# Designing a minibinder for an Asgard flavodoxin-like protein

The target, a flavodoxin-like domain-containing protein from the Asgard group: MKRALVLYHSLFGNTKTVAMSLARGIEELGIEVDCMSIGEVDINEIPKHDLIAIGSPTHMIRPSKEMKEFLNQLRNIELRGLFGFSFDTRNESRMNKRSLLVLENSAARSIEGMMKRLKMKIIKPRVSSIVHGREGPLDIGAEEKFHQIGREIGTILTN

The starting binder, of 64 residues: MIYNPDMTQDELLEIAKGMNKEQRKELFKEIFKDEAKYESEETIEDAFEFFDKLLEGLLKKKGY

Modelled complex:
Amino acid sequence: MKRALVLYHSLFGNTKTVAMSLARGIEELGIEVDCMSIGEVDINEIPKHDLIAIGSPTHMIRPSKEMKEFLNQLRNIELRGLFGFSFDTRNESRMNKRSLLVLENSAARSIEGMMKRLKMKIIKPRVSSIVHGREGPLDIGAEEKFHQIGREIGTILTN
Amino acid sequence: MIYNPDMTQDELLEIAKGMNKEQRKELFKEIFKDEAKYESEETIEDAFEFFDKLLEGLLKKKGY
Repeated sequence: MKRALVLYHSLFGNTKTVAMSLARGIEELGIEVDCMSIGEVDINEIPKHDLIAIGSPTHMIRPSKEMKEFLNQLRNIELRGLFGFSFDTRNESRMNKRSLLVLENSAARSIEGMMKRLKMKIIKPRVSSIVHGREGPLDIGAEEKFHQIGREIGTILTN
Repeated sequence: MIYNPDMTQDELLEIAKGMNKEQRKELFKEIFKDEAKYESEETIEDAFEFFDKLLEGLLKKKGY
């Protein structure tokens, strides 16, 4: 039986909300899913899953401080060959995309980079969701979007 | 200065190639000023160091 782990750091609940929507979508395909904060997870349980999804708010193009510390802990864990998926929530952006293409970064990009460094298999490209202001709300449709992504991941895992 | 949201990446690299690190930090703050208002100085410094490594890499790749 396939097992998925959805991990998040969340300050205002927005990243937790999309993480739970993702977990619900995966679970609908009959996959056993654990969804919890990075502060609650037992590091030794992580390699016992087939998919590890990790999400964080983006703070000035970077993961949150807590997520950065967690990613450093992952360096010492054997995750080679496991599926990975990364996501973030970020403030509404006004950046000129032409001038910032490769200079833009996000929590999800940083998480995905660590997953690749650990030789994980990226099951789907990273995803971002917009948070209005500092604390929310999430952009309209974010929960449905993540629920649908979860069903797509679950479909891949069951084939 | 000079930063304009409509400029191309090549135009941005052209103005950045002549800057010292302090000038590049001011460029960074101008680019991300709407986001920086929510963040501590510690967070801004960490983000700038990351940004500047990417920028230096692009400048080096272009031969600047």

The target site includes a loop from His59 to Arg62, another around Arg94, and a helical stretch carrying Ser99, Leu100, Val102 and Leu103. Initially, the binder's second and third helices surround target Met60, and its third helix also covers Leu103.

All structures and binding changes here are computer predictions, with no laboratory measurement behind them. Each design is built on and compared with the reference, the best design so far. Substitutions always refer to the binder.

## 1. What do Tyr3Phe and Glu39Gln do?

The pair comes out ahead in the prediction and becomes the reference. Both positions lie in loops. Tyr3 only grazes target Ser99, whereas Phe3, lacking the hydroxyl, rests against Arg94. Gln39 sheds a charge but stays against target His59 and Met60. Nearby, binder Pro5 gains a backbone hydrogen bond with target Asn96, and binder Gln9 one to the backbone of Ser99. A better-seated N-terminal segment may explain the gain, though neither substitution can be credited separately.

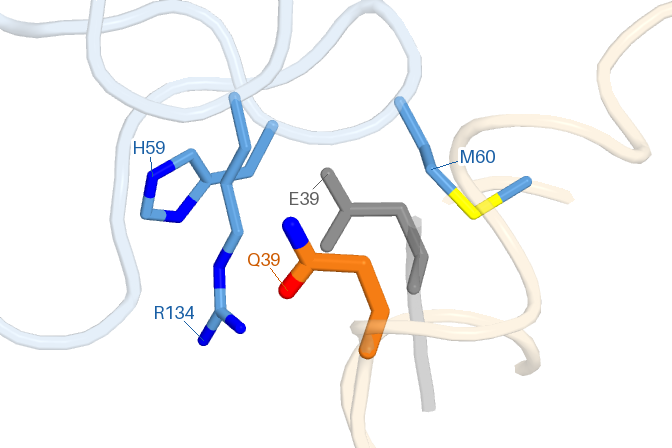
Glu39Gln is shown with target His59, Met60 and Arg134, with the old side chain gray, the new one orange and target residues blue. In every panel, a dashed line is a polar contact in that particular model; a bond that most other predictions lack is treated as absent in the text.

## 2. How does Leu12His with Tyr38Phe fare?

This design is predicted to bind more weakly. In the first helix, Leu12 lies against target Leu100, while the more polar histidine merely brushes Ser99. Phe38, in the second helix, keeps the tyrosine's contact with target Arg134. The binder shifts, and its Pro5 and Asp6 lose their hydrogen bonds to target Asn96. Losing the leucine's nonpolar contact is a plausible cause.

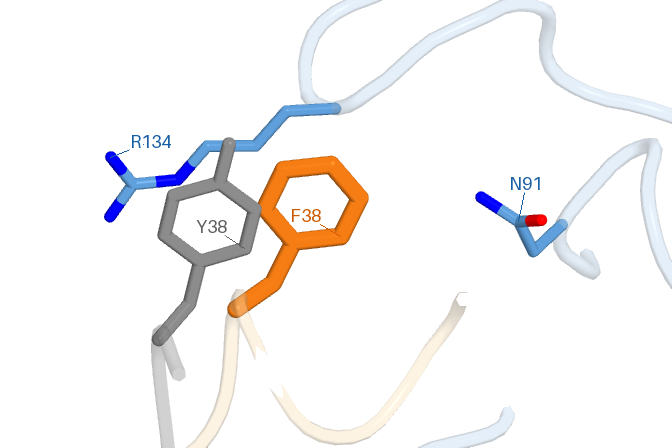
Tyr38Phe is shown with target Asn91 and Arg134.

## 3. What happens with Asp52Asn?

By the model, this design is more likely to bind, and it becomes the reference. The substitution removes a negative charge from the third helix. Neither side chain touches the target consistently, so the contacts do not explain the gain.

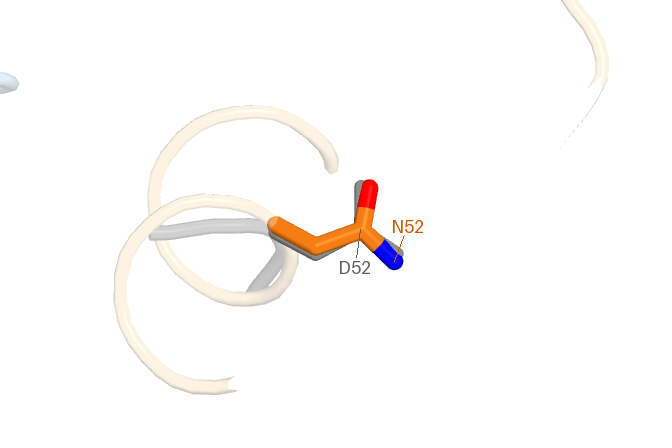
Asp52Asn is shown, with no target residue near enough to draw.

## 4. What follows from Ala36Leu and Leu54Met?

The prediction puts this design far behind. Leu36, in the second helix, meets target Met60 as alanine does. In the third helix, Met54 trades the leucine's contact with target Leu103 for Val102. Binder Phe3 leaves target Arg94, and the hydrogen bonds to Asn96 disappear. Both substitutions are nonpolar, which suggests that shape matters here as well as hydrophobicity.

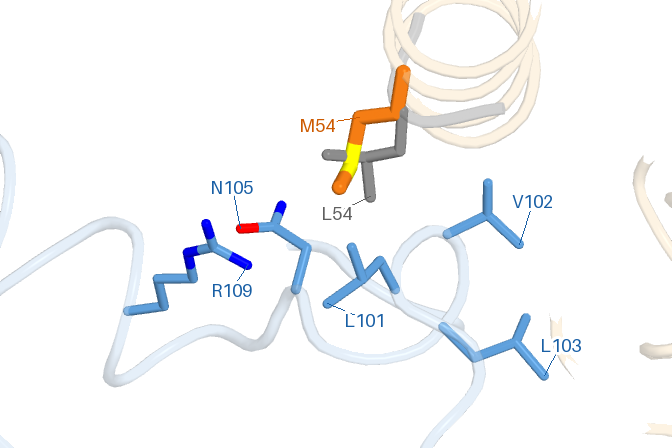
Leu54Met is shown with target Leu101, Val102, Leu103, Asn105 and Arg109.

## 5. How do Gln9Glu and Ala36Ile compare with the reference?

Predicted binding is much weaker. In the first helix, Gln9 hydrogen-bonds to the target's Ser99 backbone and touches Leu100, but charged Glu9 turns to Leu101. Ile36, though larger than alanine, hardly reaches target Met60. The Phe3 contact with target Arg94 and the bonds to Asn96 are lost again. Position 36 may have little room for bulk, but neither enlargement is tested alone.

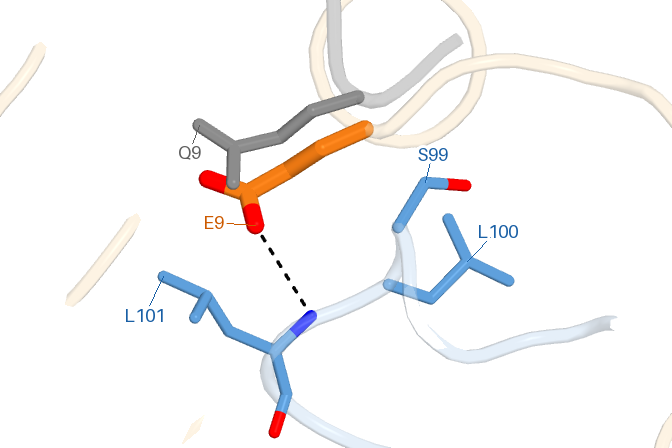
Gln9Glu is shown with target Ser99, Leu100 and Leu101.

## 6. What do Gln39Glu and Phe50Glu change?

Together they leave the design far less likely to bind, by the model. The restored Glu39 keeps target Met60 but loses His59. In the third helix, Phe50 lies against target Arg62 and Asn105, while Glu50 touches Ile61 instead and forms no salt bridge with the arginine. Putting a charge where a broad nonpolar side chain sat may be costly.

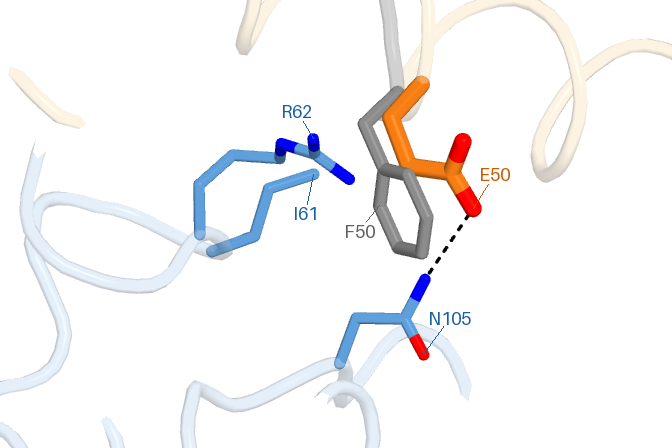
Phe50Glu is shown with target Ile61, Arg62 and Asn105.

## 7. What is the effect of Gln9Leu?

It comes out behind in the prediction. Leucine cannot make the glutamine's side-chain hydrogen bond to target Ser99, and here it finds no lasting contact in exchange. Binder Asp34 also loses its salt bridge with target Arg94, although binder Glu30 gains a backbone hydrogen bond there. The design seems to give up a polar contact without burying the leucine against the target.

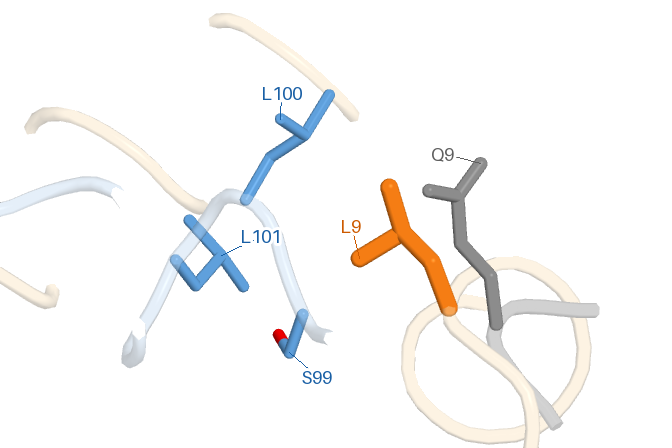
Gln9Leu is shown with target Ser99, Leu100 and Leu101.

## 8. How does Lys33Glu fare?

Weaker binding is predicted. Lys33, in the second helix, has no regular target partner, while Glu33 forms a salt bridge with target Arg94. However, binder Phe3 moves from that arginine to Leu100, and the hydrogen bonds to target Asn96 vanish. The new charge pair apparently fails to make up for the contacts lost.

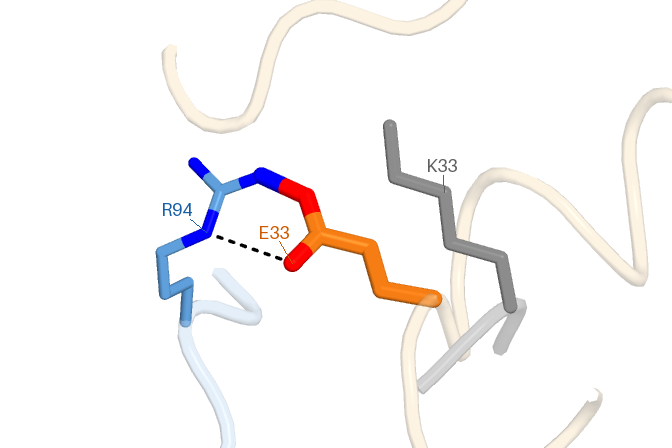
Lys33Glu is shown with target Arg94.

## 9. What happens when Gln39Glu joins Leu54Val?

The design falls far behind in the prediction. Glu39 again loses target His59, and the shorter Val54 still reaches target Leu103. The binder changes position, giving up the Phe3 contact with target Arg94 and the bonds to Asn96. Both returns to Glu39 accompany large losses, but each comes with another substitution that could be responsible.

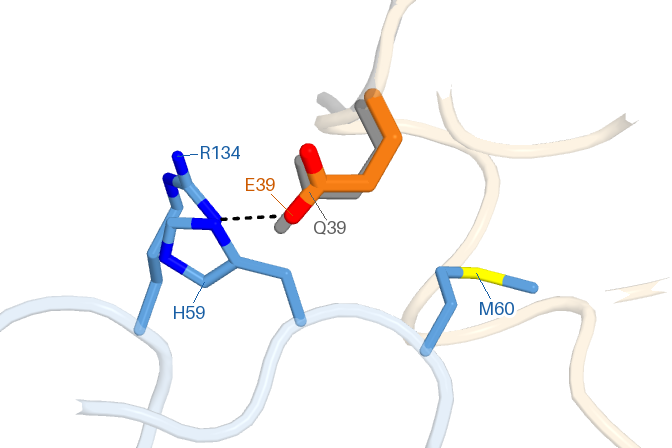
Gln39Glu is shown with target His59, Met60 and Arg134.

## 10. What does Ile31Gly do?

The model makes this design much less likely to bind. Ile31, in the second helix, nestles against target Met95. Glycine has no side chain to do so and makes a backbone hydrogen bond to Ser93 instead. The bonds to target Asn96 also go. This substitution stands alone, so the isoleucine matters to the prediction, probably through nonpolar contact and perhaps by steadying its helix.

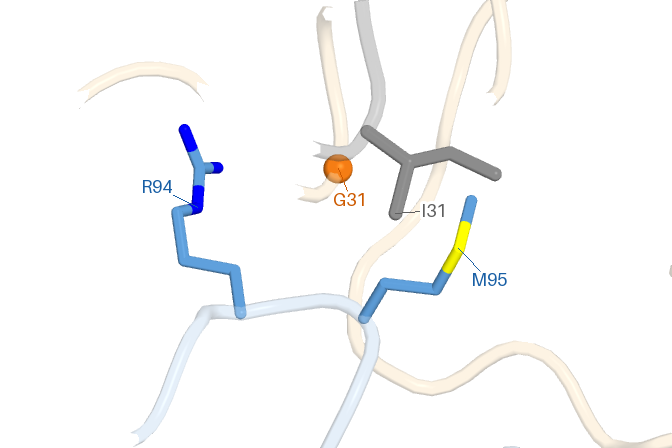
Ile31Gly is shown with target Arg94 and Met95.

## 11. What comes of Asp34Asn with Glu35Val?

This pair is predicted to bind far more weakly. Both second-helix acids form salt bridges with target Arg94 in the reference, and Glu35 also touches His59 and hydrogen-bonds to the Met60 backbone. Asn34 only skims target Glu92 and Arg94, and Val35 lies against Asn91. Binder Glu30 takes up a salt bridge with Arg94, but the link Glu35 makes between the two target loops is gone, a likely source of the loss.

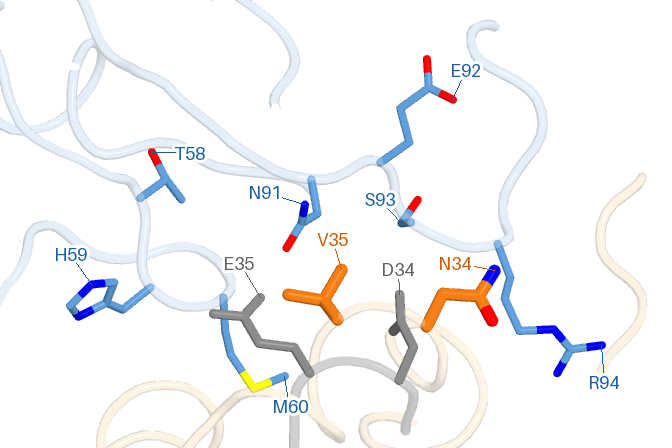
Glu35Val and Asp34Asn are shown with target Thr58 to Met60 and Asn91 to Arg94.

## 12. How do Glu42Arg and Leu54Lys fare?

They finish far behind in the prediction. Both add positive charge to the third helix. Arg42 loses the glutamate's salt bridge with target Lys65. Lys54 gives up the leucine's contact with target Leu103 and sits near Arg109, another positive charge. Repulsion and lost nonpolar contact could both contribute.

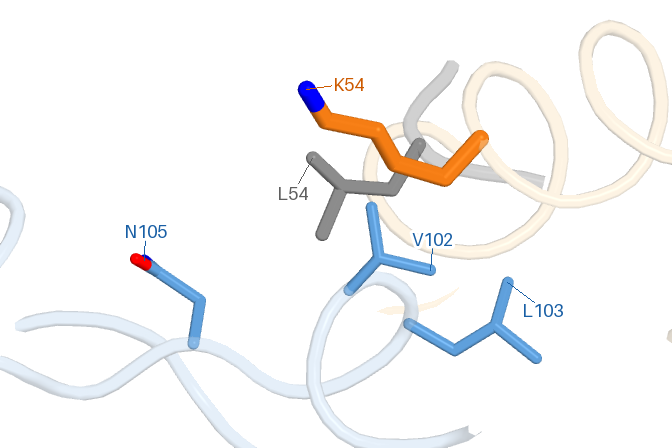
Leu54Lys is shown with target Val102, Leu103 and Asn105.

## 13. What do Gln9Leu and Ala47Gly do together?

This design is predicted to bind more tightly and becomes the reference. Leu9 now settles against target Ser99, Leu100, Val102 and Leu103, with a backbone hydrogen bond to Ser99. In the third helix, Ala47 presses on target Met60, whereas Gly47 only lightly touches that loop. Binder Glu30 replaces Asp34 in a salt bridge with target Arg94.

Design 7 differs only in keeping Ala47, so the glycine makes the difference when Leu9 is present. Removing a methyl group may let the binder settle so that the leucine reaches the nonpolar patch. Gly47 is not tested without Leu9.

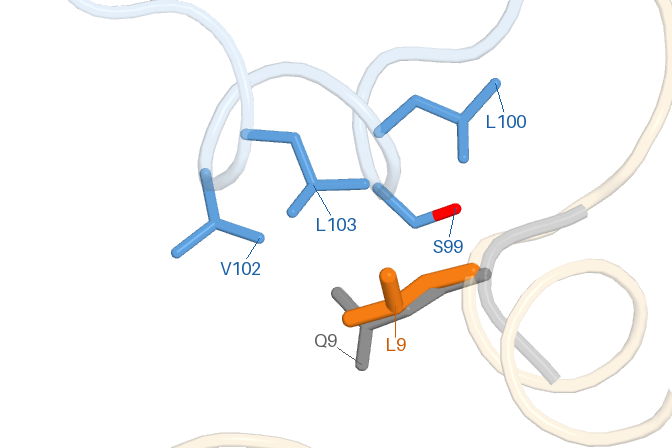
Gln9Leu is shown with target Ser99, Leu100, Val102 and Leu103.

## 14. What follows from Met7Ile and Lys33Thr?

By the model, binding becomes less likely. Loop residue 7 only grazes target Lys97 and Leu100 in either form. Thr33 stays against target Arg94 and removes the lysine's like charge, which might be expected to help. Yet binder Pro5 loses Arg94 and binder Leu9 loses Ser99, hinting that the N-terminal segment is disturbed.

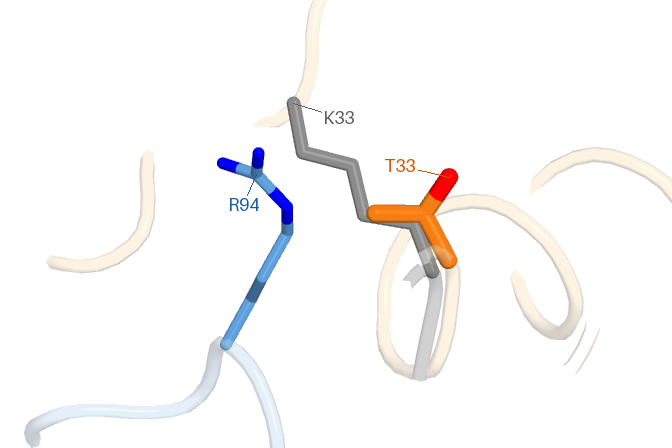
Lys33Thr is shown with target Arg94.

## 15. How do Phe3Gln and Leu12Met compare with the reference?

The design comes out behind in the prediction. Gln3 loses the aromatic ring's contact with target Arg94 and finds no steady replacement. Met12 keeps target Leu100 but no longer reaches Leu103 as leucine does. Binder Glu30 also loses its bonds to Arg94. Thinner coverage of either the arginine or the leucines could account for the result.

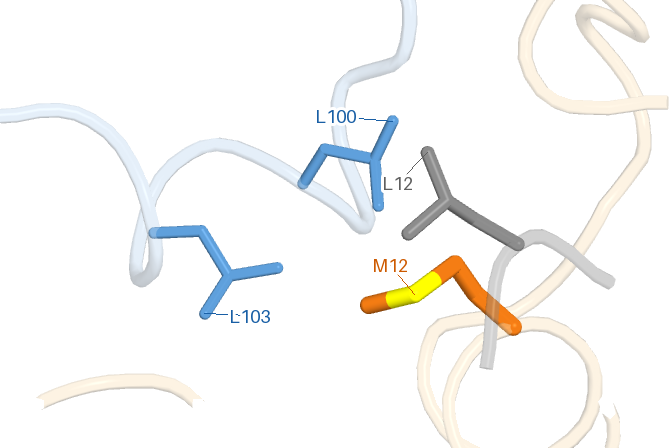
Leu12Met is shown with target Leu100 and Leu103.

## 16. What happens with Asp34Trp and Phe50Ile?

Predicted binding stays about level, and the reference is kept. Asp34 now only brushes target Asn91, while the large Trp34 spreads over Glu92, Ser93 and Arg94. Ile50 retains the phenylalanine's contacts with target Arg62 and Asn105 and adds Ile61. Both positions seem tolerant of these nonpolar residues, unless their effects cancel.

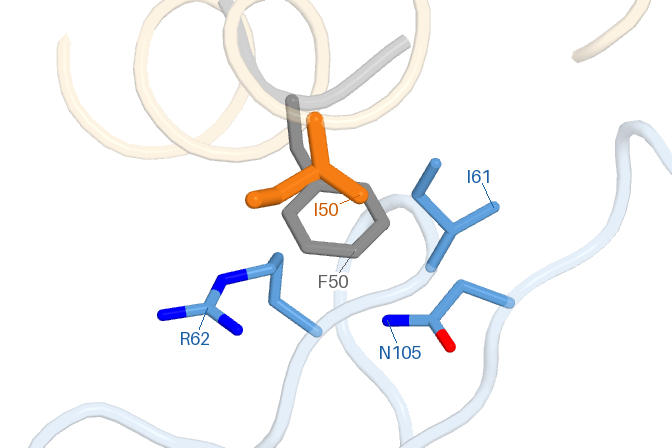
Phe50Ile is shown with target Ile61, Arg62 and Asn105.

## What this target wants from a binder

Design 13 is the best overall, carrying Tyr3Phe, Gln9Leu, Glu39Gln, Ala47Gly and Asp52Asn. It comes out far ahead of the start in the prediction, with a confidently modelled interface.

Its sequence: MIFNPDMTLDELLEIAKGMNKEQRKELFKEIFKDEAKYQSEETIEDGFEFFNKLLEGLLKKKGY

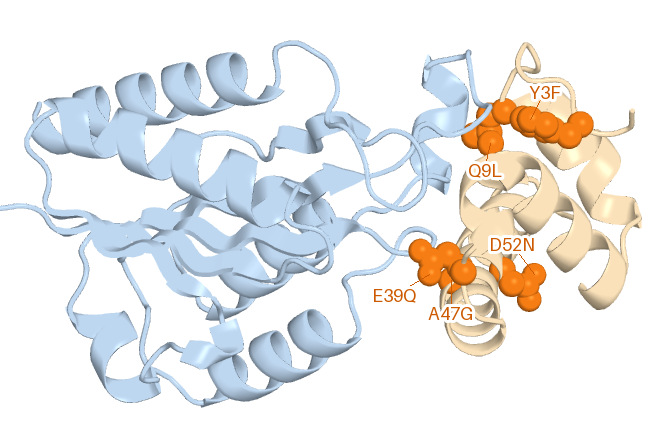
The final complex is shown with the target pale blue, the binder pale orange and side chains that differ from the start as orange spheres.

The predictions favor nonpolar cover over the target's Leu100 to Leu103 stretch, supplied by binder leucines 9, 12, 54, 55 and 58 and Phe51. Leu9 is favored only together with Gly47. Around the target's Met60 loop, they favor small residues at binder positions 36 and 47, neutral Gln39, a bulky nonpolar residue at 50, and Glu35 bonding to the Met60 backbone. Binder Asp46 pairs with target Arg62 and Lys68, though it is never varied.

At the target's Arg94 loop, the favored arrangement has binder Phe3 and Glu30 at the arginine, Ile31 against Met95, and Pro5 and Asp6 hydrogen-bonded to Asn96. Every design that loses the Asn96 bonds falls behind in the prediction.

The predictions argue against stripping the side chain from position 31 and, less directly because the substitutions come in pairs, against enlarging 36, replacing Leu12 or Leu54, or placing charge at 50. An added salt bridge or a broader contact is not enough in itself, so judge each substitution by what happens across the whole modelled interface.